# Side-chain changes in a minibinder against a PadR family regulator

Target, a PadR family transcriptional regulator from an unclassified Phenylobacterium: MGRLLEHGDLRFVILALLKDKPGHGYELIRALEERTGGAYRPSPGVIYPTLSLLEDEGFVRQTGAEGGRKAYEVTEAGSEALEKNRPAVDAVFGRLDEAARSSPRSSPRVERAMQNLGVALRLRLQGERPSDEQIDVIAAALDEAAAKIERV

Starting design, a 94-residue minibinder: GEEEEKQALLKLLAKIIIALRELKRKGTLKEMGLSEDLQYHLIQIMSEFYELVREGKIDVKTAIKSVIMHYKDVFGEEGFPDILKEIAKEIAKQ

Computed backbone of the complex, before any changes:
């Protein structure tokens, strides 16, 4: 499944999602991952710059926020851009929905646990080099987890 | 140069991720109002920024701006200074 969305596609997807429900960048990442059953999780390195660009272009703005947190919402100009490009927007969502139908669904709790394990590993192995003894501990923990999972 | 800035950012991002995991362990992020799920999500996104910078898929300026946007999304304008102070305290202990 190569690249599911091009840069221009993502702009329209973000606008459409924010028009449906104002939200934050991290919520957009989660919404797309959930909508596609995990087939597409946009990079934060694409989402946040795209939001910044949309704001600079006047297509989104931050709302007055309850509790001091400001969500993004679509402006009138952003809504007009969506409608002007409706066939392209519909085509993009068609591809996303097709990806969702092709993707096996996973348990959110298992996915969160896998992601947390990934962070722990990357942090430990990419920072200060662990000793051979520490590597043995990490490997044993992973082997033990695999054995336990196989017996579920 | 550019490579020196990249390496400096990578070191900083790693320290921030370590700090966030410690703040989570201590319950500080919960005290600041973050749900357990959002705490994991915050840390995961920071780790993803680290990898993007390391792989050269995002430039340093864009990464810094995006990280700041992410924190303001999570903590709000009022909470942003507070989380920066907590992260700085944790980094100083490392």
């Amino acid at each position: 499944m190569g690249r599911l969305l091009e840069h221009g596609d993502l702009r329209f997807v973000i606008l459409a999602l924010l028009k449906d429900k104002p939200g934050h960048g991290y919520e957009l990442i989660r919404a797309l991952e959930e909508r596609t059953g995990g087939a597409y999780r946009p990079s934060p390195g694409v989402i946040y710059p795209t939001l910044s660009l949309l704001e600079d272009e006047g297509f989104v703005r931050q709302t007055g926020a309850e509790g001091g947190r400001k969500a993004y919402e679509v402006t009138e100009a952003g809504s007009e851009a969506l409608e002007k490009n409706r066939p392209a927007v519909d085509a993009v969502f068609g591809r996303l929905d097709e990806a969702a139908r092709s993707s096996p669904r996973s348990s959110p709790r298992v996915e969160r646990a896998m992601q947390n394990l990934g962070v722990a590993l990357r942090l430990r192995l990419q920072g200060e080099r662990p000793s051979d003894e520490q590597i043995d501990v990490i490997a044993a923990a992973l082997d033990e987890a695999a054995a336990k999972i196989e017996r579920v | 140069g550019e490579e020196e800035e990249k390496q400096a950012l990578l070191k900083l991002l790693a320290k921030i991720i370590i700090a966030l995991r410690e703040l989570k362990r201590k319950g500080t992020l919960k005290e600041m109002g973050l749900s357990e799920d959002l705490q994991y999500h915050l840390i995961q996104i920071m780790s993803e920024f680290y990898e993007l910078v390391r792989e050269g898929k995002i430039d340093v300026k864009t990464a810094i701006k995006s990280v700041i946007m992410h924190y303001k999304d999570v903590f709000g304008e009022e909470g942003f200074p507070d989380i920066l102070k907590e992260i700085a305290k944790e980094i100083a202990k490392q």

The site spanned two parts of the target. Binder helices 3 and 4 covered a patch around target Tyr26, Pro44 and Tyr48, bordered by Arg30, Arg41 and Arg69. Binder helices 1 and 3 met the helical stretch from target Arg112 to Gln126.

All structures, and all effects on binding, were computed rather than measured. Each round changed the best binder so far, called the parent, and was compared with it.

## Round 1: Glu48→Pro and Asp73→Pro

Glu48→Pro with Asp73→Pro was predicted to render the binder far less potent than the parent. Binder Glu48 had formed a salt bridge with target Arg41, and binder Asp73 a hydrogen bond to the backbone of target Gly25. The variant could not be placed reliably on the target. The prolines probably both removed these interactions and disturbed helices 3 and 4.

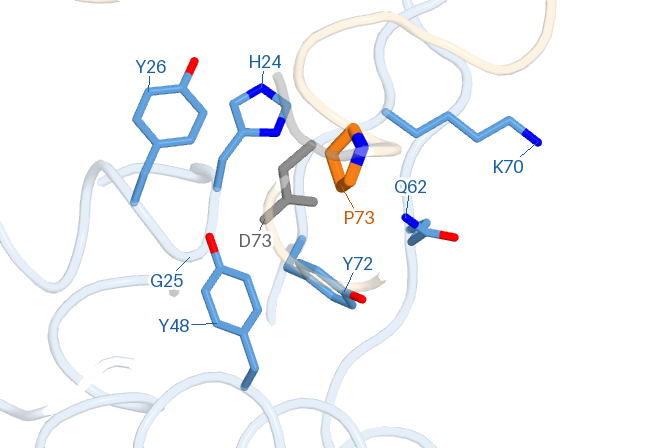
Asp73→Pro, overlaid on the parent's pose near target His24, Gly25 and Tyr26, with the old side chain gray, the new one orange and target residues blue. These views use one predicted model apiece and draw its polar contacts as dashes; the description keeps to bonds found in a majority of the models.

## Round 2: Leu38→Lys

Computationally, the binder carrying Leu38→Lys bound less well than the parent. Both side chains reached from helix 3 to target Tyr26, but lysine brought a positive charge close to target Arg69, making repulsion a likely cause.

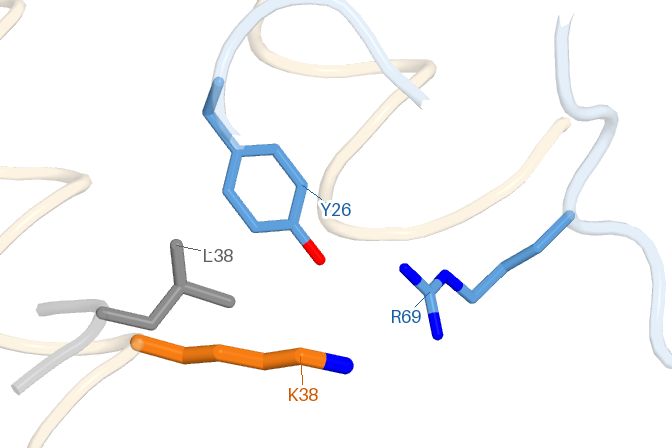
Leu38→Lys beside target Tyr26 and Arg69.

## Round 3: Asp73→Glu

With Asp73→Glu, the modelled binder held the target more firmly, and it became the parent. In helix 4, aspartate had rested against target His24 and Tyr26 and hydrogen-bonded to the Gly25 backbone. Glutamate kept these contacts, added hydrogen bonds to target Tyr48 and the Tyr26 backbone, and packed against Tyr48. Its extra methylene apparently carried the same charge to a better position, outweighing the contacts lost by binder Arg21.

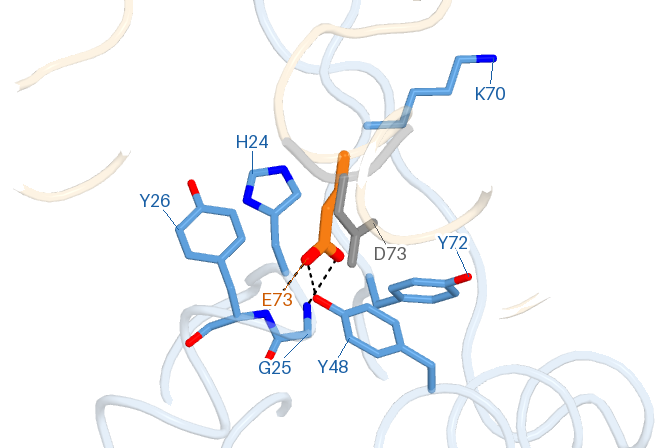
Asp73→Glu among target His24, Gly25, Tyr26 and Tyr48.

## Round 4: Phe75→Tyr

The computed effect of Phe75→Tyr on binding was unfavorable. Either ring, in helix 4, only grazed target Arg69, although binder Tyr40 lost contact with target Arg112. The local contacts did not explain the cost of the added hydroxyl.

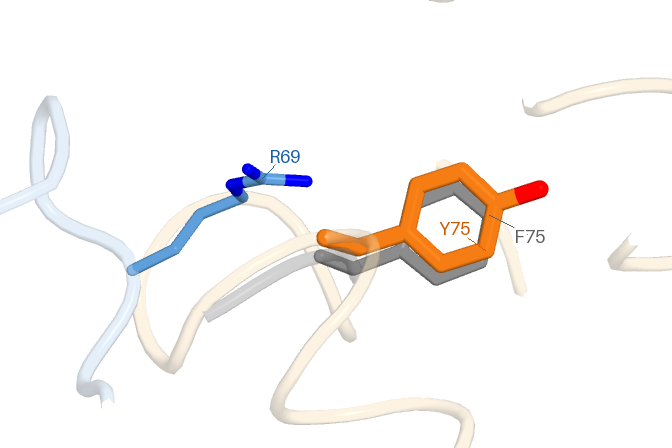
Phe75→Tyr near target Arg69.

## Round 5: Ser47→Lys

Versus the parent, the Ser47→Lys variant was predicted to be about as good a binder, and it was not retained. Both residues lay against target Val119 from helix 3, and the new charge found no partner.

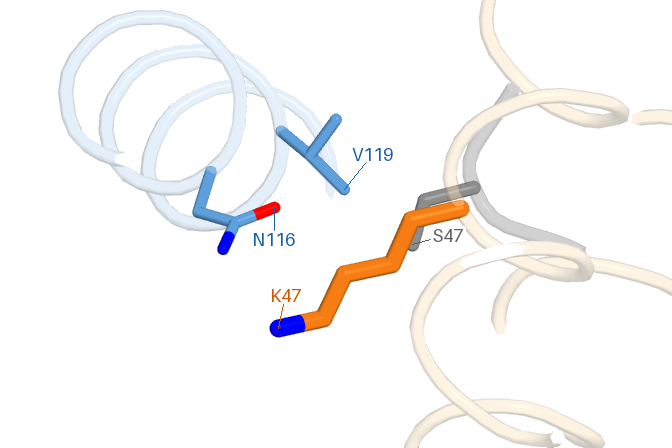
Ser47→Lys near target Asn116 and Val119.

## Round 6: Arg54→Phe

Arg54→Phe left predicted potency about level with the parent's and was set aside. Phenylalanine preserved this helix 3 position's packing against target Arg122 while removing a like-charge pairing, which suggests that the repulsion had cost little.

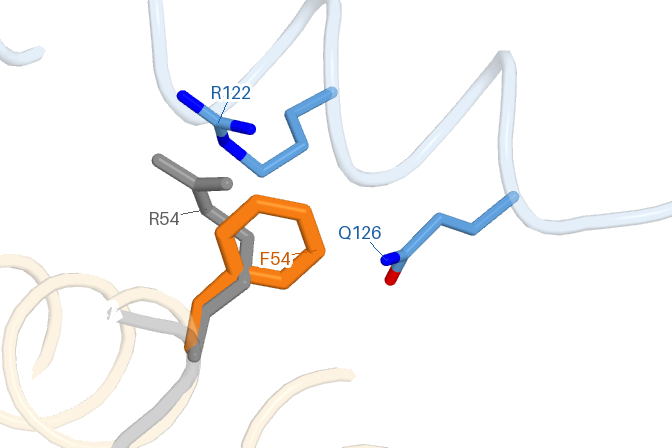
Arg54→Phe near target Arg122 and Gln126.

## Round 7: Leu52→Asn and Met69→Lys

Computationally, the binder carrying Leu52→Asn and Met69→Lys bound far less well than the parent. In helix 3, Asn52 hydrogen-bonded to the backbone of target Gly45, which leucine had only brushed. In helix 4, Lys69 stayed against target Tyr48 and gained a salt bridge to Glu55 and a hydrogen bond to Tyr72. However, target Ser52 lost its contacts with binder positions 65 and 69. The new polar bonds may not have repaid the loss of hydrophobic side chains, but neither change was tested alone.

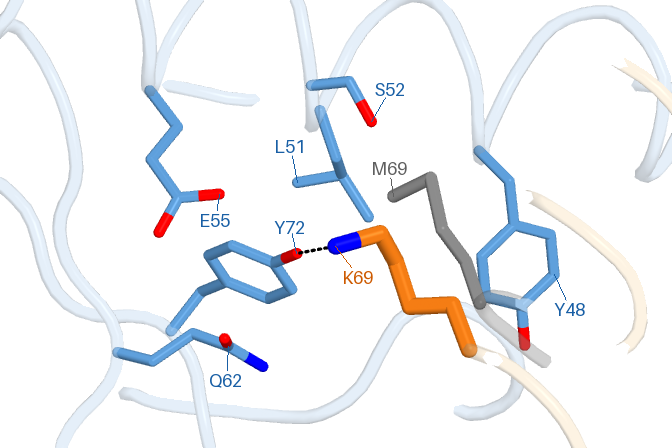
Met69→Lys among target Tyr48, Ser52, Glu55 and Tyr72.

## Round 8: His41→Asp and Gln44→Leu

With His41→Asp and Gln44→Leu, the binder was predicted to hold the target more firmly, and both helix 3 changes joined Glu73 in the parent. Binder His41 had simply leaned on target Arg30, whereas Asp41 formed salt bridges with Arg30 and Arg112, while binder Asp37 gave up its own bridge to Arg30. Binder Leu44 packed against target Arg41 and Gln115, which glutamine had scarcely reached. Charge pairing, closer packing or both could account for the gain.

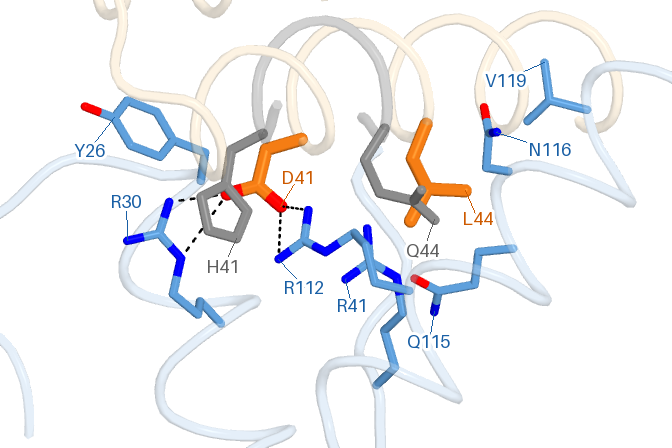
His41→Asp and Gln44→Leu among target Arg30, Arg41, Arg112 and Gln115.

## Round 9: Leu38→Glu and Arg54→Lys

The computed effect of Leu38→Glu with Arg54→Lys was roughly neutral, so the parent stood. Binder Glu38 kept leucine's packing against target Tyr26, hydrogen-bonded to it and formed a salt bridge with Arg69. Binder position 54 remained in marginal contact with target Gln126. The cost of stripping water from the carboxylate may have offset its new bonds.

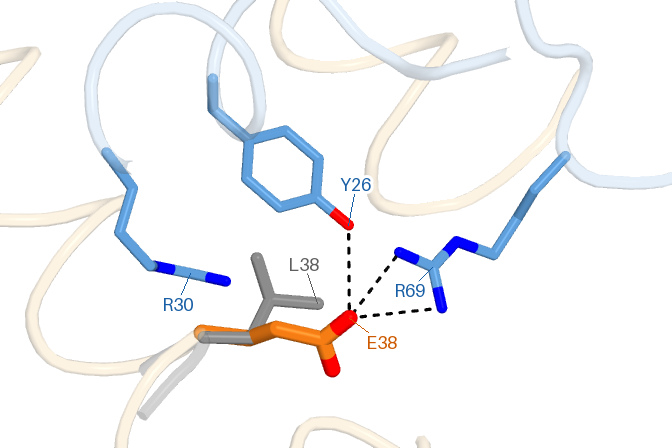
Leu38→Glu near target Tyr26, Arg30 and Arg69.

## Round 10: Met69→Lys and Val74→Met

Versus the parent, the variant with Met69→Lys and Val74→Met was predicted to be much the weaker binder. Binder Lys69 again added bonds to target Glu55 and Tyr72, and binder Lys65 again lost its hydrogen bond to target Ser52. Further along helix 4, Met74 reproduced valine's contacts with target Tyr26 and Arg69. The parallel with round 7 cast suspicion on lysine, although the bulk of Met74 could also have contributed.

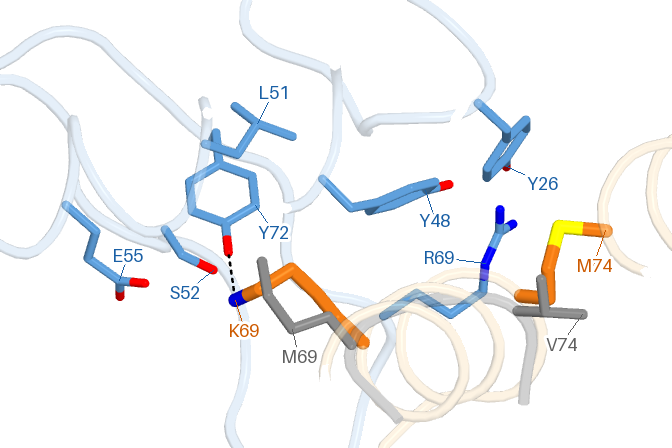
Met69→Lys and Val74→Met near target Tyr26, Tyr48, Glu55, Arg69 and Tyr72.

## Round 11: His70→Phe

His70→Phe was predicted to leave the binder about as potent as the parent and was not kept. Both rings sat against target Tyr26 and Tyr48 from helix 4. Histidine's hydrogen bond to Tyr48 was lost, so it was either dispensable or balanced by a new backbone bond between binder Glu77 and target Gly68.

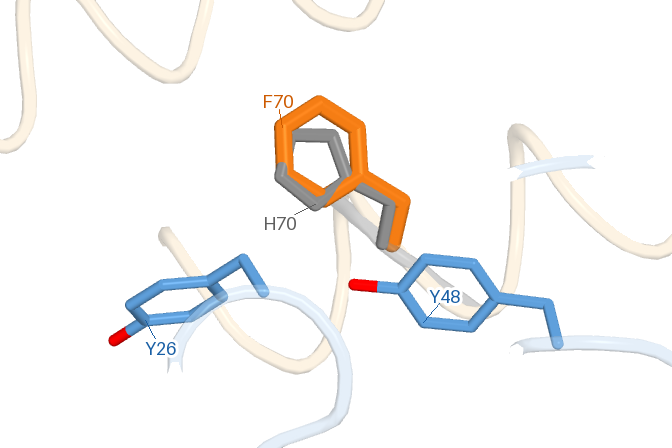
His70→Phe beside target Tyr26 and Tyr48.

## Round 12: Glu48→Pro

Computationally, the binder carrying Glu48→Pro alone bound far more weakly than the parent. The salt bridge to target Arg41 and the packing against Pro44 gave way to glancing contact with Ser43 and Gly45. Binder Leu44, Ile45 and Glu51 also lost contacts, consistent with proline distorting the middle of helix 3.

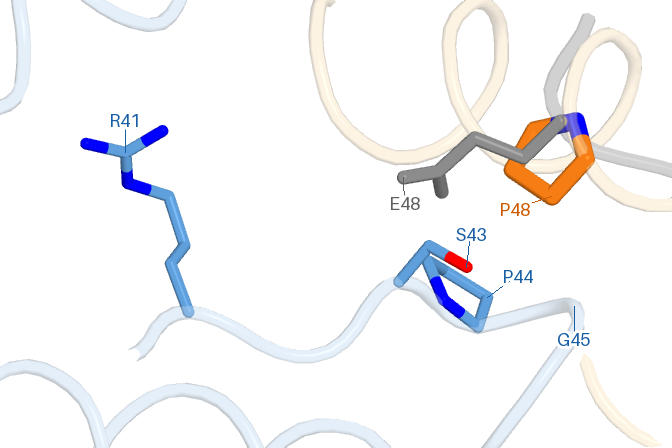
Glu48→Pro near target Arg41, Ser43, Pro44 and Gly45.

## Round 13: Leu38→Asp and Ser66→Met

With Leu38→Asp and Ser66→Met, the modelled binder held the target less firmly than the parent did. Binder Asp38 traded packing against target Tyr26 for a salt bridge with Arg30. In helix 4, Met66 touched target Gly45 and Pro49, whereas serine had touched Tyr48. Each change thus gave up a tyrosine contact, and either loss may have mattered.

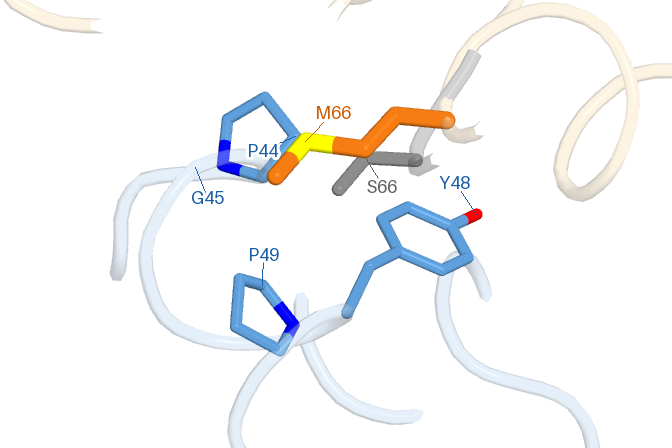
Ser66→Met near target Gly45, Tyr48 and Pro49.

## Round 14: Leu38→Glu and Ile87→Leu

Leu38→Glu with Ile87→Leu had essentially no computed effect, and the parent was kept. Binder Glu38 again added polar bonds to target Tyr26 and Arg69 without evident benefit. Position 87, in binder helix 5, made no lasting target contact with either side chain.

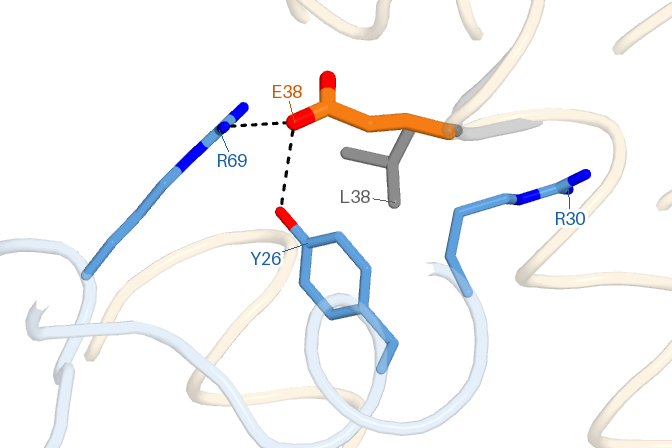
Leu38→Glu beside target Tyr26, Arg30 and Arg69.

## Round 15: Phe49→Met and Tyr50→Ile

The variant with Phe49→Met and Tyr50→Ile was expected to bind about as well as the parent and did not replace it. In helix 3, position 49 shifted from target Pro44 to Gly45 and Pro49. Binder Ile50 still touched target Gln126 but lacked tyrosine's hydrogen bond. Binder Asp41 lost its bridge to target Arg30 and gained a hydrogen bond to Tyr26, so gains and losses plausibly cancelled.

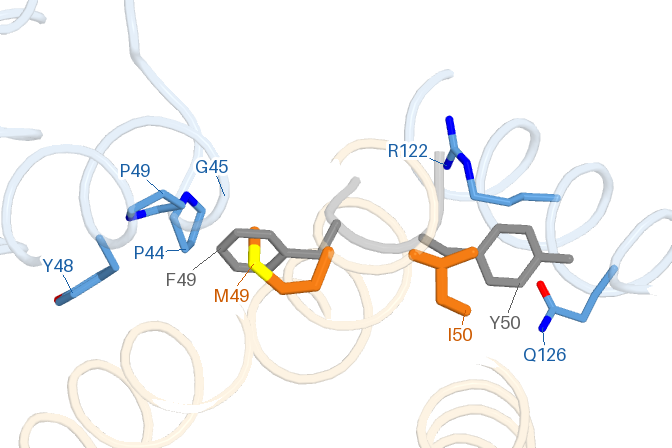
Phe49→Met and Tyr50→Ile near target Pro44, Gly45, Pro49 and Gln126.

## Round 16: Glu78→Leu

Glu78→Leu left predicted potency close to the parent's and was not adopted. This binder loop position only skimmed target Gly67 before and after, which probably made its chemistry unimportant.

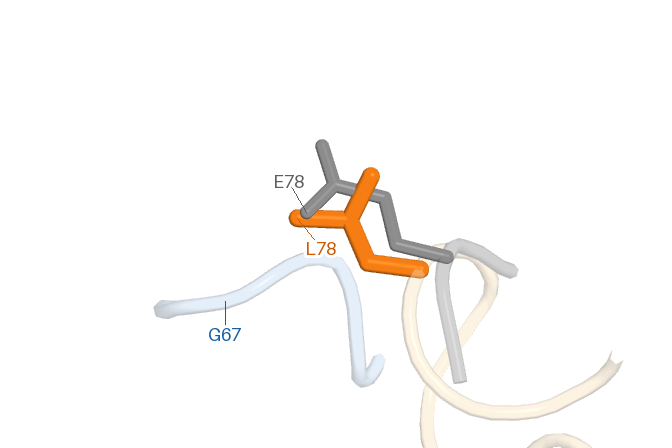
Glu78→Leu near target Gly67.

## Round 17: Leu44→Thr and His70→Phe

Computationally, the binder carrying Leu44→Thr and His70→Phe bound comparably to the parent, which stayed in place. Binder Thr44 contacted target Arg112 instead of Arg41 and Gln115, and Phe70 again preserved ring packing without the hydrogen bond. Tolerance of threonine hinted, without proving, that binder Asp41 had mattered more in round 8.

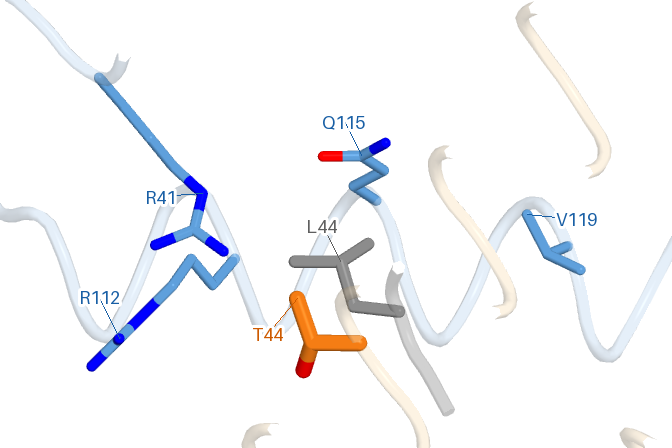
Leu44→Thr among target Arg41, Arg112 and Gln115.

## Round 18: His70→Ser and Val74→Glu

With His70→Ser and Val74→Glu, the binder was predicted to hold the target far less firmly than the parent did. Binder Ser70 still touched target Tyr48, and binder Glu74 added a salt bridge to its backbone hydrogen bond with target Arg69. Both positions, however, lost their packing against target Tyr26. Pulling these helix 4 contacts off that ring was a likely cause, though the changes were not separated.

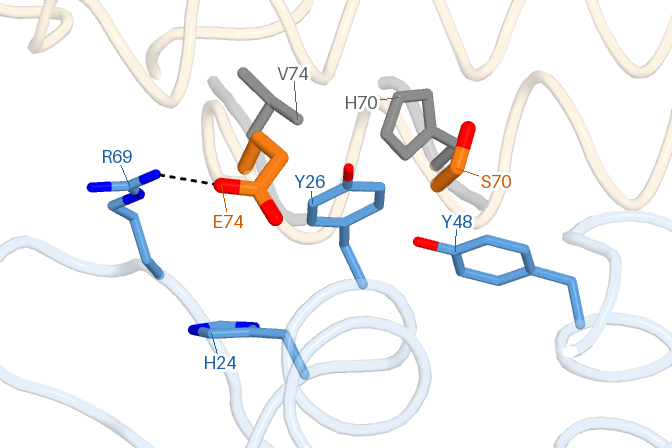
His70→Ser and Val74→Glu near target Tyr26, Tyr48 and Arg69.

## Final design: His41→Asp, Gln44→Leu and Asp73→Glu

The best design combined the changes from rounds 3 and 8. It was predicted to bind better than the starting design, and its interface was modelled with confidence.

Final sequence: GEEEEKQALLKLLAKIIIALRELKRKGTLKEMGLSEDLQYDLILIMSEFYELVREGKIDVKTAIKSVIMHYKEVFGEEGFPDILKEIAKEIAKQ

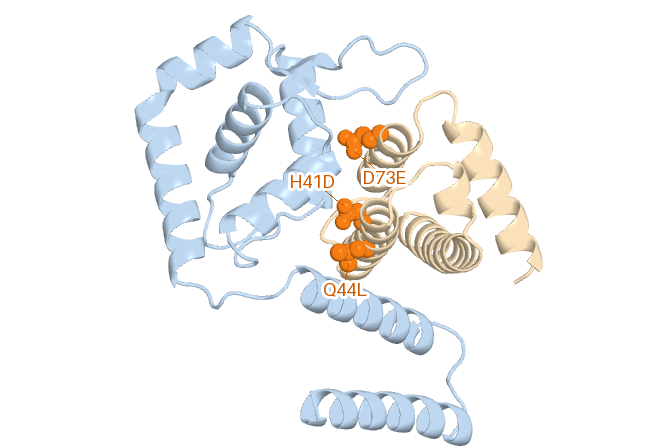
The final complex, with the target pale blue, the binder pale orange and the side chains of binder Asp41, Leu44 and Glu73 as orange spheres.

## What this target wants from a binder

On binder helix 4, the predictions favored close coverage of target Tyr26 and Tyr48. This meant glutamate at position 73, long enough to bond with both the target's Gly25 backbone and Tyr48, and a histidine or phenylalanine ring at 70. They also favored keeping binder Met69 and Val74, though that evidence came only from paired changes.

On binder helix 3, they favored acidic residues facing the target's arginines: Asp41 toward Arg30 and Arg112, and Glu48 toward Arg41. Leucine or threonine served at binder position 44, and leucine or glutamate, both of which reached target Tyr26, at 38. Binder positions 47, 49, 50, 54, 78 and 87 tolerated the replacements tried.

The predictions disfavored proline at binder position 48, lysine at 38 and, for unclear reasons, tyrosine at 75. They also argued against trading packing for charge pairs, since variants with Asp38, Lys69 or Glu74 all gained a salt bridge yet were computed to bind less well.